# Side-chain replacements in a nanobody directed at a Nitrospirota ATPase

The nanobody (VHH) covered a largely helical surface of an ATPase from a Nitrospirota bacterium, where nonpolar and charged side chains lay close together. Nothing here was measured: the structures were computed, and every effect on binding was a prediction drawn from the modelled interface.

Target sequence (possibly one domain of the protein): MFIRLIAPESLHLGFASAGVECIPVETAQDAWPVIAESIAQPDLAILLIATTIAEPWRAELEQVQASRAFPLILEIPDLAHEPPRGADILSSLMTRFGLKV

Starting nanobody: QVQLQESGGGLVQAGGSLRLTCALSERISSLGAMGWFRQPPGKEREFVASLRVRDGSTHYTDSVKGRFTISRDNAENTLYLQMNSLKTEDTAVYYCAATYINRPREPAFYLYWGQGTQVTVSS

A model of the two together, with the target as the first chain:
Amino acid sequence: MFIRLIAPESLHLGFASAGVECIPVETAQDAWPVIAESIAQPDLAILLIATTIAEPWRAELEQVQASRAFPLILEIPDLAHEPPRGADILSSLMTRFGLKV
Amino acid sequence: QVQLQESGGGLVQAGGSLRLTCALSERISSLGAMGWFRQPPGKEREFVASLRVRDGSTHYTDSVKGRFTISRDNAENTLYLQMNSLKTEDTAVYYCAATYINRPREPAFYLYWGQGTQVTVSS
């Protein structure tokens, strides 16, 4: 089981340091093929998507979430001025879902 | 992790019939839509038919309306495509696909795909 982030590269550092597989996507219009491939991965536990990337696809993501427990699909905000927040977000998610650090 | 496997393809004369079968590894009731797509020689993959799981509504590309019928068997976890009055232009690799997303005619929104089965219609 692994965790993946789909986001602009500027958001990767804190998440990559925490062991998250980071996929660079800078334009939301180009994101759907990567999102669809990710959802189809059998070993993906959590799919994190930057809000700016997820926004045009929320209706589709919601339909997937309503139908499947995994991957858990979560949006993260674009906080370009605070890159290390990725580790804080990941730590909170792991605690909420009983995943030990 | 929906796995799909097509079968039933083959060689058939124009005017003939074939029935394609798609076995699924997951219950059909857990899906939003299922469909058949085809890739003719030298062309891009194109929509053929789809079925919305919740209400059973069906959609067909214009060139197959009246000739092809999509159906399902929930107990057997199987999707079918009955192809009648086959034409040489129906020659293609046929793919079964499934999704949770209510965009039944758009291949980009189908999440799971089979390996394909060849259908060849000779004149």
């Amino acid at each position: 089981m692994f965790i993946r982030l789909i986001a602009p590269e500027s958001l990767h550092l804190g998440f990559a340091s925490a062991g998250v597989e980071c996929i660079p996507v800078e334009t939301a219009q180009d994101a759907w093929p990567v999102i669809a491939e990710s959802i189809a991965q059998p070993d993906l536990a959590i799919l994190l998507i930057a809000t700016t990337i997820a926004e045009p696809w929320r209706a589709e993501l919601e339909q997937v979430q309503a139908s499947r427990a995994f991957p858990l699909i979560l949006e993260i905000p674009d906080l370009a001025h605070e890159p290390p927040r990725g580790a804080d977000i990941l730590s909170s998610l792991m605690t909420r879902f009983g995943l030990k650090v | 992790q929906v796995q799909l496997q097509e079968s039933g393809g083959g060689l058939v004369q124009a005017g003939g019939s074939l029935r394609l079968t798609c076995a699924l590894s997951e219950r059909i009731s857990s899906l939003g839509a299922m469909g058949w797509f085809r890739q003719p020689p030298g062309k891009e993959r194109e929509f053929v038919a789809s079925l919305r799981v919740r209400d059973g509504s069906t959609h067909y590309t214009d060139s197959v309306k009246g000739r092809f019928t999509i159906s399902r068997d929930n107990a057997e976890n199987t999707l079918y495509l009955q192809m009648n009055s086959l034409k040489t232009e129906d020659t293609a690799v046929y793919y079964c696909a499934a999704t949770y997303i209510n965009r039944p005619r758009e291949p980009a929104f189908y999440l799971y795909w089979g390996q394909g089965t060849q259908v060849t219609v000779s004149s």

Residues were numbered sequentially along each chain, without an antibody numbering scheme. The target's helices contributed W32, A36, I39, A40, E60, Q63, V64 and S67 to the site, and its loops contributed P42, W57 and R68. The nanobody met this surface mainly through CDR3, with a further salt bridge from its CDR1 residue E26 to target R68. Each step altered the incumbent, meaning the best design so far, and was compared with it. All replacements were in the binder.

## Step 1. R103→K and L111→V

The predicted affinity conferred by R103→K and L111→V, both in CDR3, trailed that of the incumbent by a wide margin. R103 had formed a salt bridge with target E60, and L111 had rested against target A36. The variant had no reliable pose. Lysine kept the charge but lacked the guanidinium group, while valine shortened the nonpolar side chain; either could have been responsible.

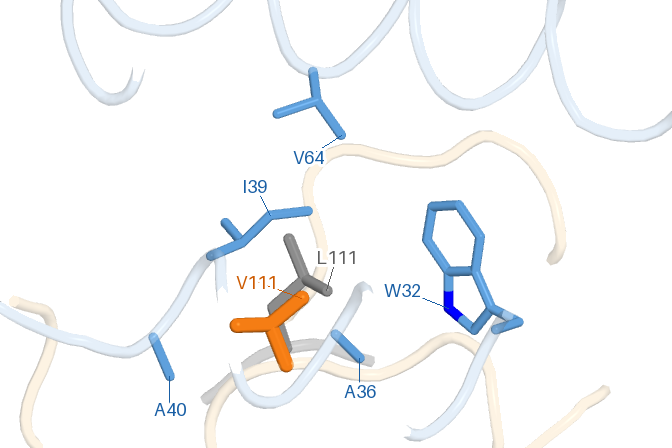
L111→V near target W32, A36, I39 and A40, with the old side chain in gray, the new one in orange and target residues in blue. Each close-up shows one of several predicted models, with close polar atoms joined by dashes; the discussion ignores those that don't recur across predictions.

## Step 2. I101→Y and L111→N

Relative to the incumbent, I101→Y with L111→N greatly weakened the predicted association. I101, in CDR3, had lain against target W32, E60 and V64, and the variant could not be placed with confidence. Tyrosine may have crowded that space, or asparagine may have been too polar beside target A36.

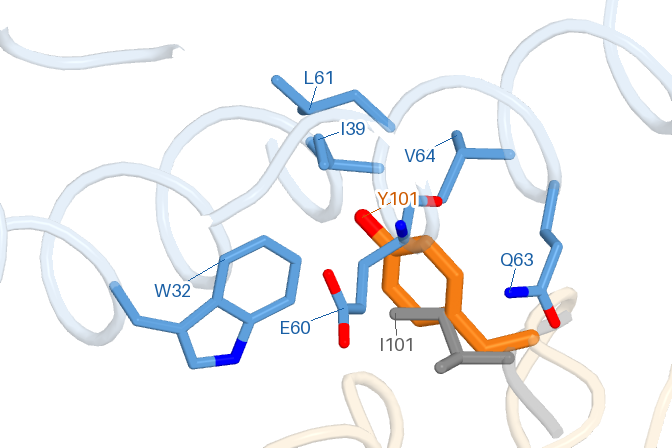
I101→Y near target W32, E60, Q63 and V64, with the variant overlaid on the earlier design's pose.

## Step 3. E26→L and I101→R

E26→L with I101→R gave a much worse predicted binder. The pair removed the CDR1 carboxylate that had engaged target R68 and put a long cation where isoleucine had met target W32 and V64. No dependable pose emerged, and the two plausible costs could not be separated.

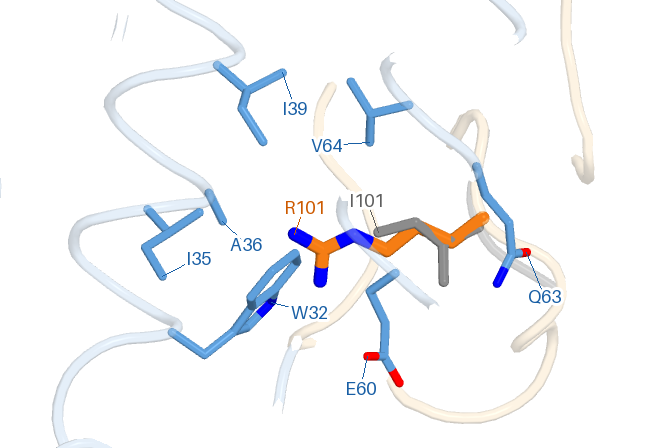
I101→R near target W32, E60, Q63 and V64, superposed on the earlier design's pose.

## Step 4. L31→F

Following L31→F in CDR1, predicted binding was enhanced, and the variant became the incumbent. Neither leucine nor phenylalanine made steady contact with the target, so direct contacts did not explain the gain. The ring may have helped to settle the binder's own loops.

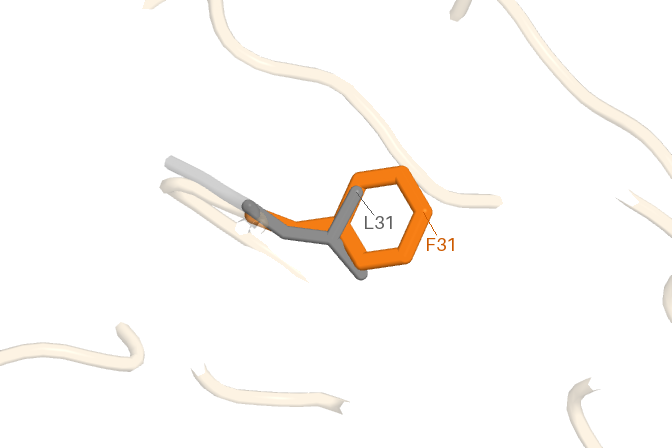
L31→F, with no target residue close enough to be drawn.

## Step 5. Y112→S

The computed affinity conferred by Y112→S in CDR3 fell far short of the incumbent's. In the incumbent, Y112 lay against target A40 and hydrogen-bonded to target R68. The serine variant had no reliable pose. Although it retained a hydroxyl, serine probably lacked the surface and reach to serve both partners.

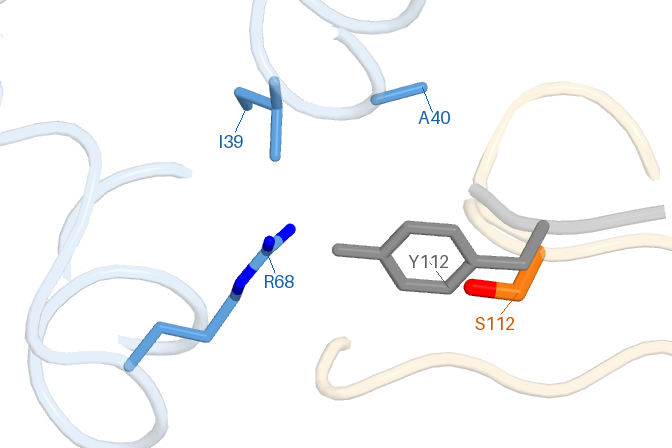
Y112→S beside target I39, A40 and R68.

## Step 6. L111→I

Relative to the incumbent, L111→I left the predicted association essentially unaltered, and leucine was retained. Contact shifted from target A36 to target I39 and A40. This nonpolar stretch of helix apparently accepted either isomer.

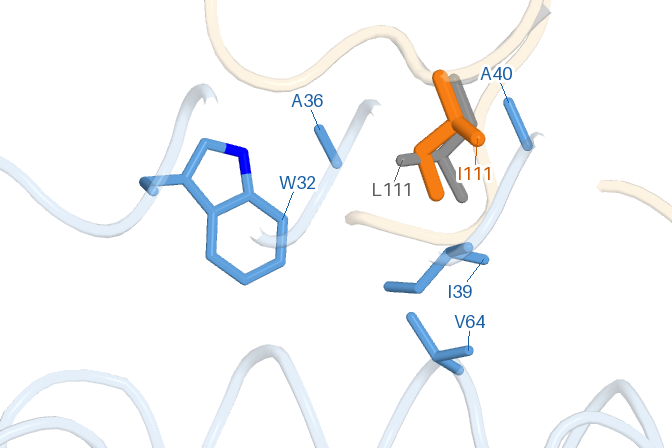
L111→I among target W32, A36, I39, A40 and V64.

## Step 7. Y100→D and N102→D

Y100→D with N102→D, both in CDR3, gave a better predicted binder, and both were carried forward. Y100 had leaned on target S67 and R68. D100 kept those contacts, added target V64 and formed a salt bridge with R68. D102 preserved the backbone hydrogen bond to target Q63, and neighbouring binder I101 now touched Q63 too. The new charge pair was a plausible source of the gain, but neither replacement was tested alone.

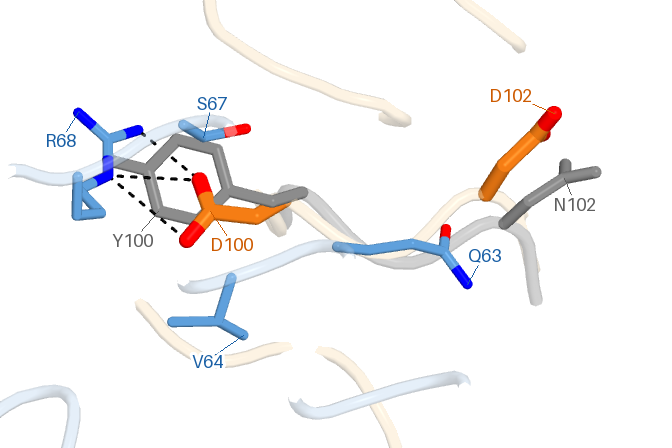
Y100→D and N102→D beside target Q63, V64, S67 and R68.

## Step 8. F31→E and D100→T

Following F31→E and D100→T, predicted binding was sharply reduced. T100 touched and hydrogen-bonded to target S67 but lost target V64 and R68, including the salt bridge. Binder I101 also lost its contact with target Q63. F31 had by then grazed R68, whereas E31 made no steady contact. The neutral threonine offered one explanation, although removal of the ring gained in step 4 may also have mattered.

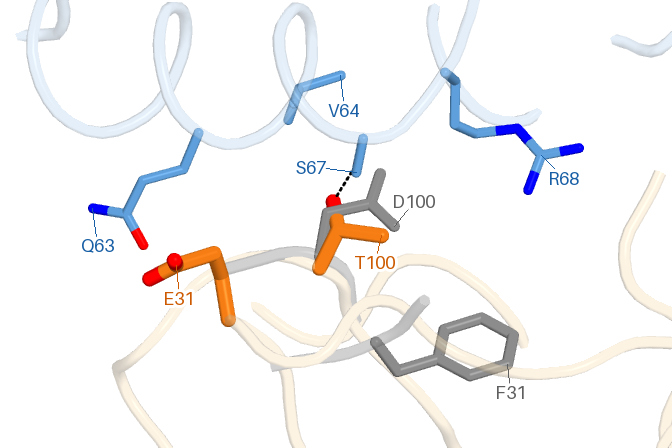
D100→T and F31→E, shown with target Q63, V64, S67 and R68.

## Step 9. L111→R

The modelled affinity conferred by L111→R lay far below that of the incumbent. Leucine had contacted target A36, and the arginine variant found no convincing pose. Together with the tolerance of isoleucine, this suggested that the nonpolar helix face was ill suited to a long, charged side chain.

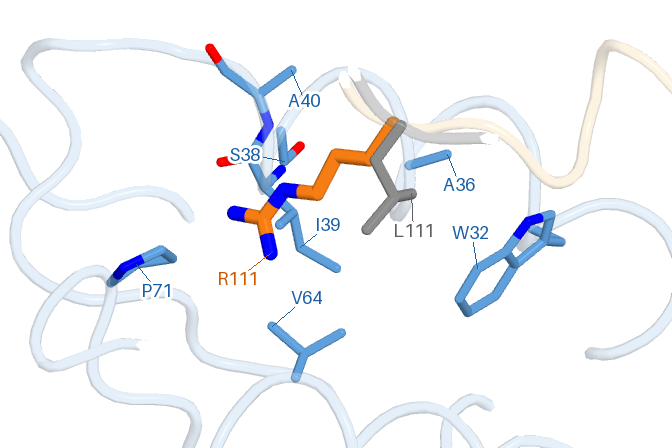
L111→R near target W32, A36, I39 and A40, overlaid on the earlier design's pose.

## Step 10. S30→W

Relative to the incumbent, S30→W in CDR1 severely weakened the computed association. Serine had only brushed target S67 and R68, yet the variant could not be positioned reliably. The bulky indole may have crowded the surroundings of R68, which binder E26, D100 and Y112 all engaged.

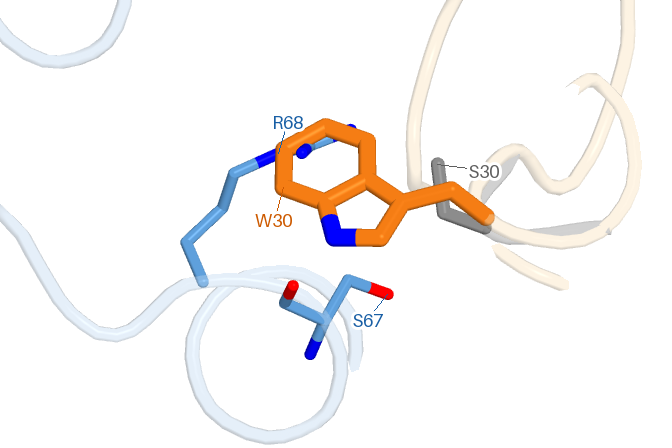
S30→W near target S67 and R68, superposed on the earlier design's pose.

## Step 11. Y112→E

Y112→E produced a far worse predicted binder. Glutamate might in principle have paired with target R68, to which tyrosine had hydrogen-bonded, but no trustworthy pose was obtained. A carboxylate was presumably a poor substitute for the ring against target A40, and R68 already had acidic partners.

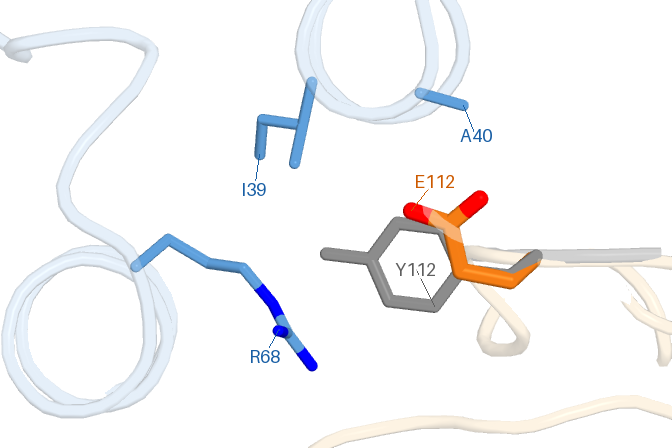
Y112→E near target I39, A40 and R68, placed on the earlier design's pose.

## Step 12. D102→S

Following D102→S, predicted binding was greatly reduced. The variant lacked a reliable pose, although the hydrogen bond from D102 to target Q63 had been a backbone interaction. The contacts therefore gave no clear explanation. Asparagine and aspartate, which both supported that bond, may have favored a loop shape that serine did not.

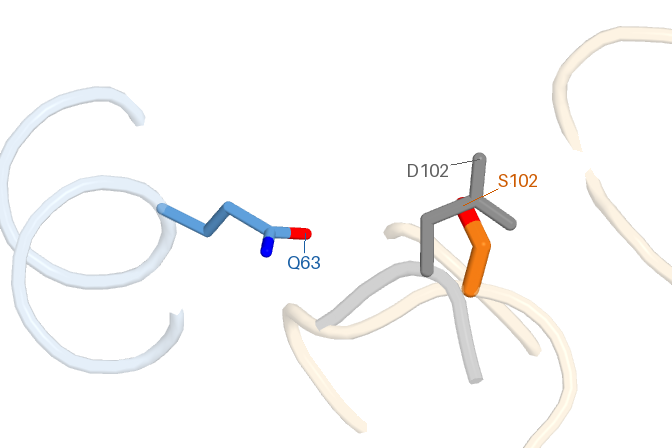
D102→S near target Q63, overlaid on the earlier design's pose.

## Step 13. Y112→W

The affinity expected from Y112→W trailed the incumbent's by a large margin. Tryptophan lay against target R68, but both the hydrogen bond to it and the contact with target A40 were lost. With serine and glutamate also disfavored, the position appeared to need tyrosine's particular combination of ring size and terminal hydroxyl.

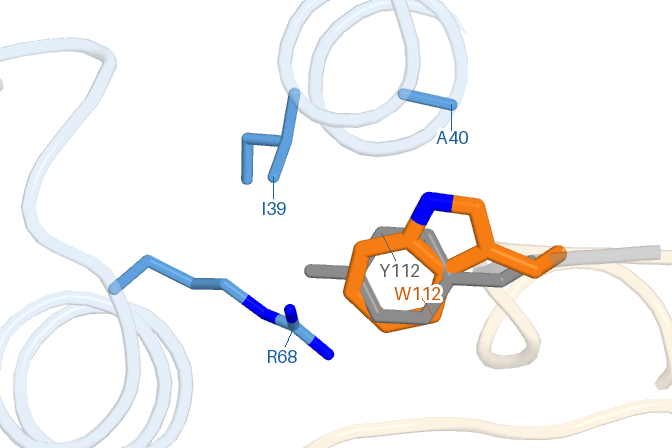
Y112→W beside target I39, A40 and R68.

## Step 14. F109→Y

Relative to the incumbent, F109→Y in CDR3 drastically weakened the predicted association. F109 had nestled against target W32, W57 and E60, and the variant had no dependable pose. The only addition was a hydroxyl, which suggested a close fit with little room for an extra polar atom.

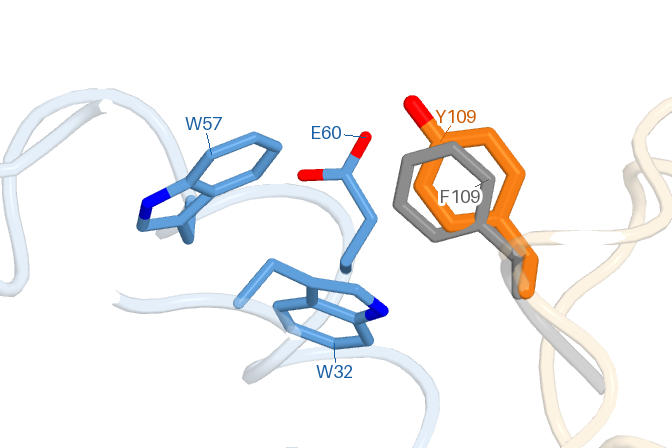
F109→Y near target W32, W57 and E60, superposed on the earlier design's pose.

## Step 15. S30→N

S30→N yielded a better predicted binder, which became the incumbent. Like serine, asparagine only skimmed target S67 and R68, so the contacts did not account for the improvement. Set against the tryptophan result, it suggested that this edge of the interface suited a modest polar side chain.

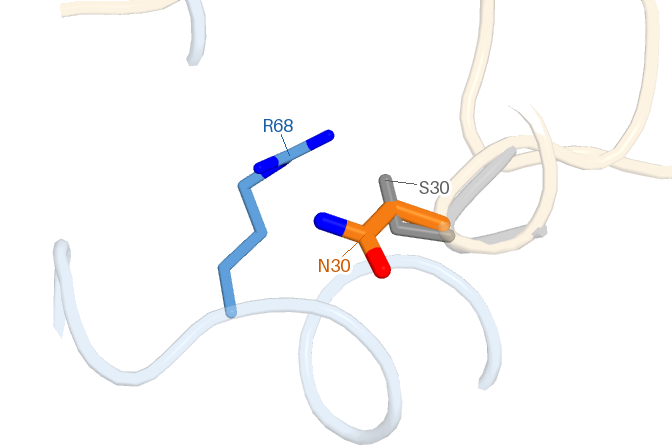
S30→N beside target R68.

## Step 16. D102→N and F109→Y

Following D102→N and F109→Y, computed binding was heavily reduced. No secure pose remained in which to assess the backbone bond to target Q63 or the ring's fit against target W32, W57 and E60. F109→Y alone had caused a large loss in step 14, so it was the likelier cause, and the effect of restoring asparagine stayed unresolved.

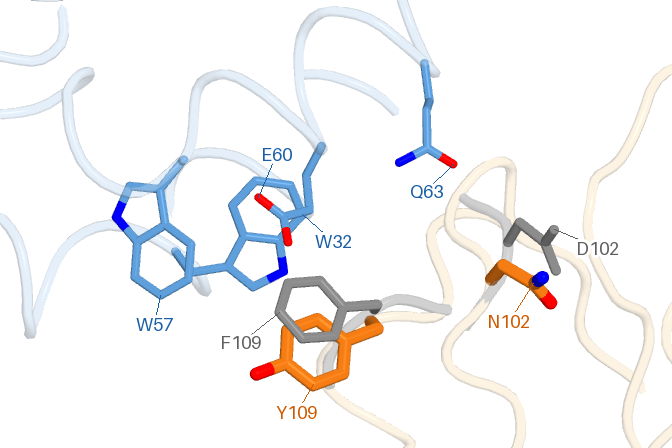
F109→Y and D102→N near target W32, W57, E60 and Q63, placed on the earlier design's pose.

## Step 17. D100→Y and I101→P

The predicted affinity conferred by D100→Y and I101→P fell far below that of the incumbent. Y100 still touched target V64, S67 and R68, but a hydrogen bond took the place of the salt bridge to R68. P101 retained target W32, E60 and V64 while losing Q63, and binder Y112 no longer lay against R68. Loss of the charge pair or proline's constraint on the backbone could each have contributed.

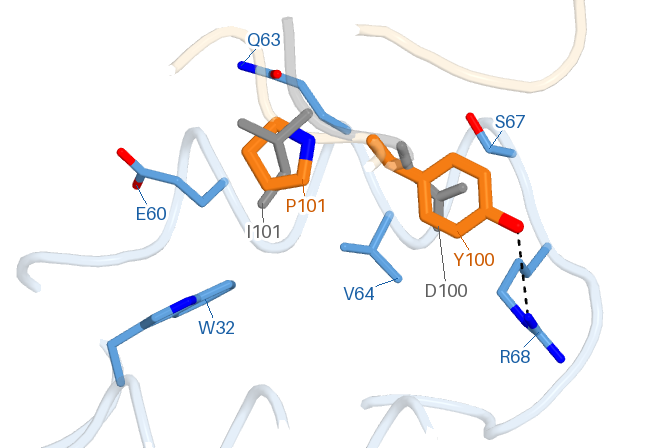
D100→Y and I101→P among target W32, E60, Q63, V64, S67 and R68.

## The final design and the target's preferences

The best design overall was that of step 15, which carried S30→N, L31→F, Y100→D and N102→D. It was predicted to bind far better than the starting nanobody, and its interface was modelled with confidence.

Final nanobody: QVQLQESGGGLVQAGGSLRLTCALSERISNFGAMGWFRQPPGKEREFVASLRVRDGSTHYTDSVKGRFTISRDNAENTLYLQMNSLKTEDTAVYYCAATDIDRPREPAFYLYWGQGTQVTVSS

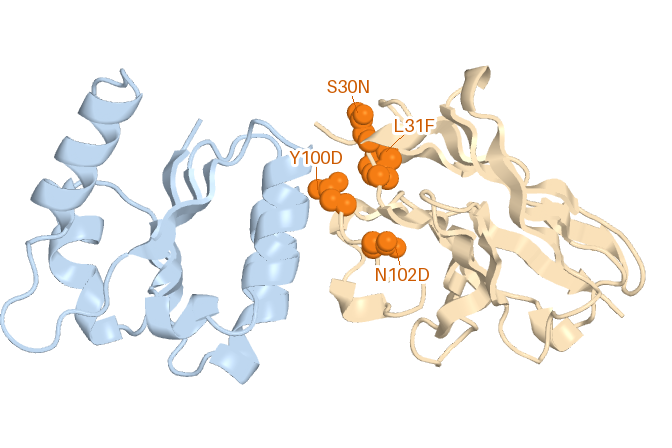
The whole final complex, with the target in pale blue, the binder in pale orange and side chains that differ from the start as orange spheres.

The predictions favored a CDR3 that combined closely fitted nonpolar side chains with complementary charges. Binder F109 lay against target W32 and W57, I101 against W32 and V64, and L111 against A36, where isoleucine served about as well. Binder Y112 spanned target I39, A40 and R68 and hydrogen-bonded to R68. Acidic binder residues E26 and D100 paired with target R68, and basic R103 with target E60, while binder D102 and A108 made backbone hydrogen bonds to target Q63 and W32, respectively. In CDR1, asparagine at 30 and phenylalanine at 31 were favored despite little direct contact.

The predictions argued against tryptophan at binder position 30, serine at 102, tyrosine at 109, arginine at 111, and serine, glutamate or tryptophan at 112. They also favored keeping E26, D100, I101 and R103, though less conclusively, because those residues were only ever replaced alongside a second change.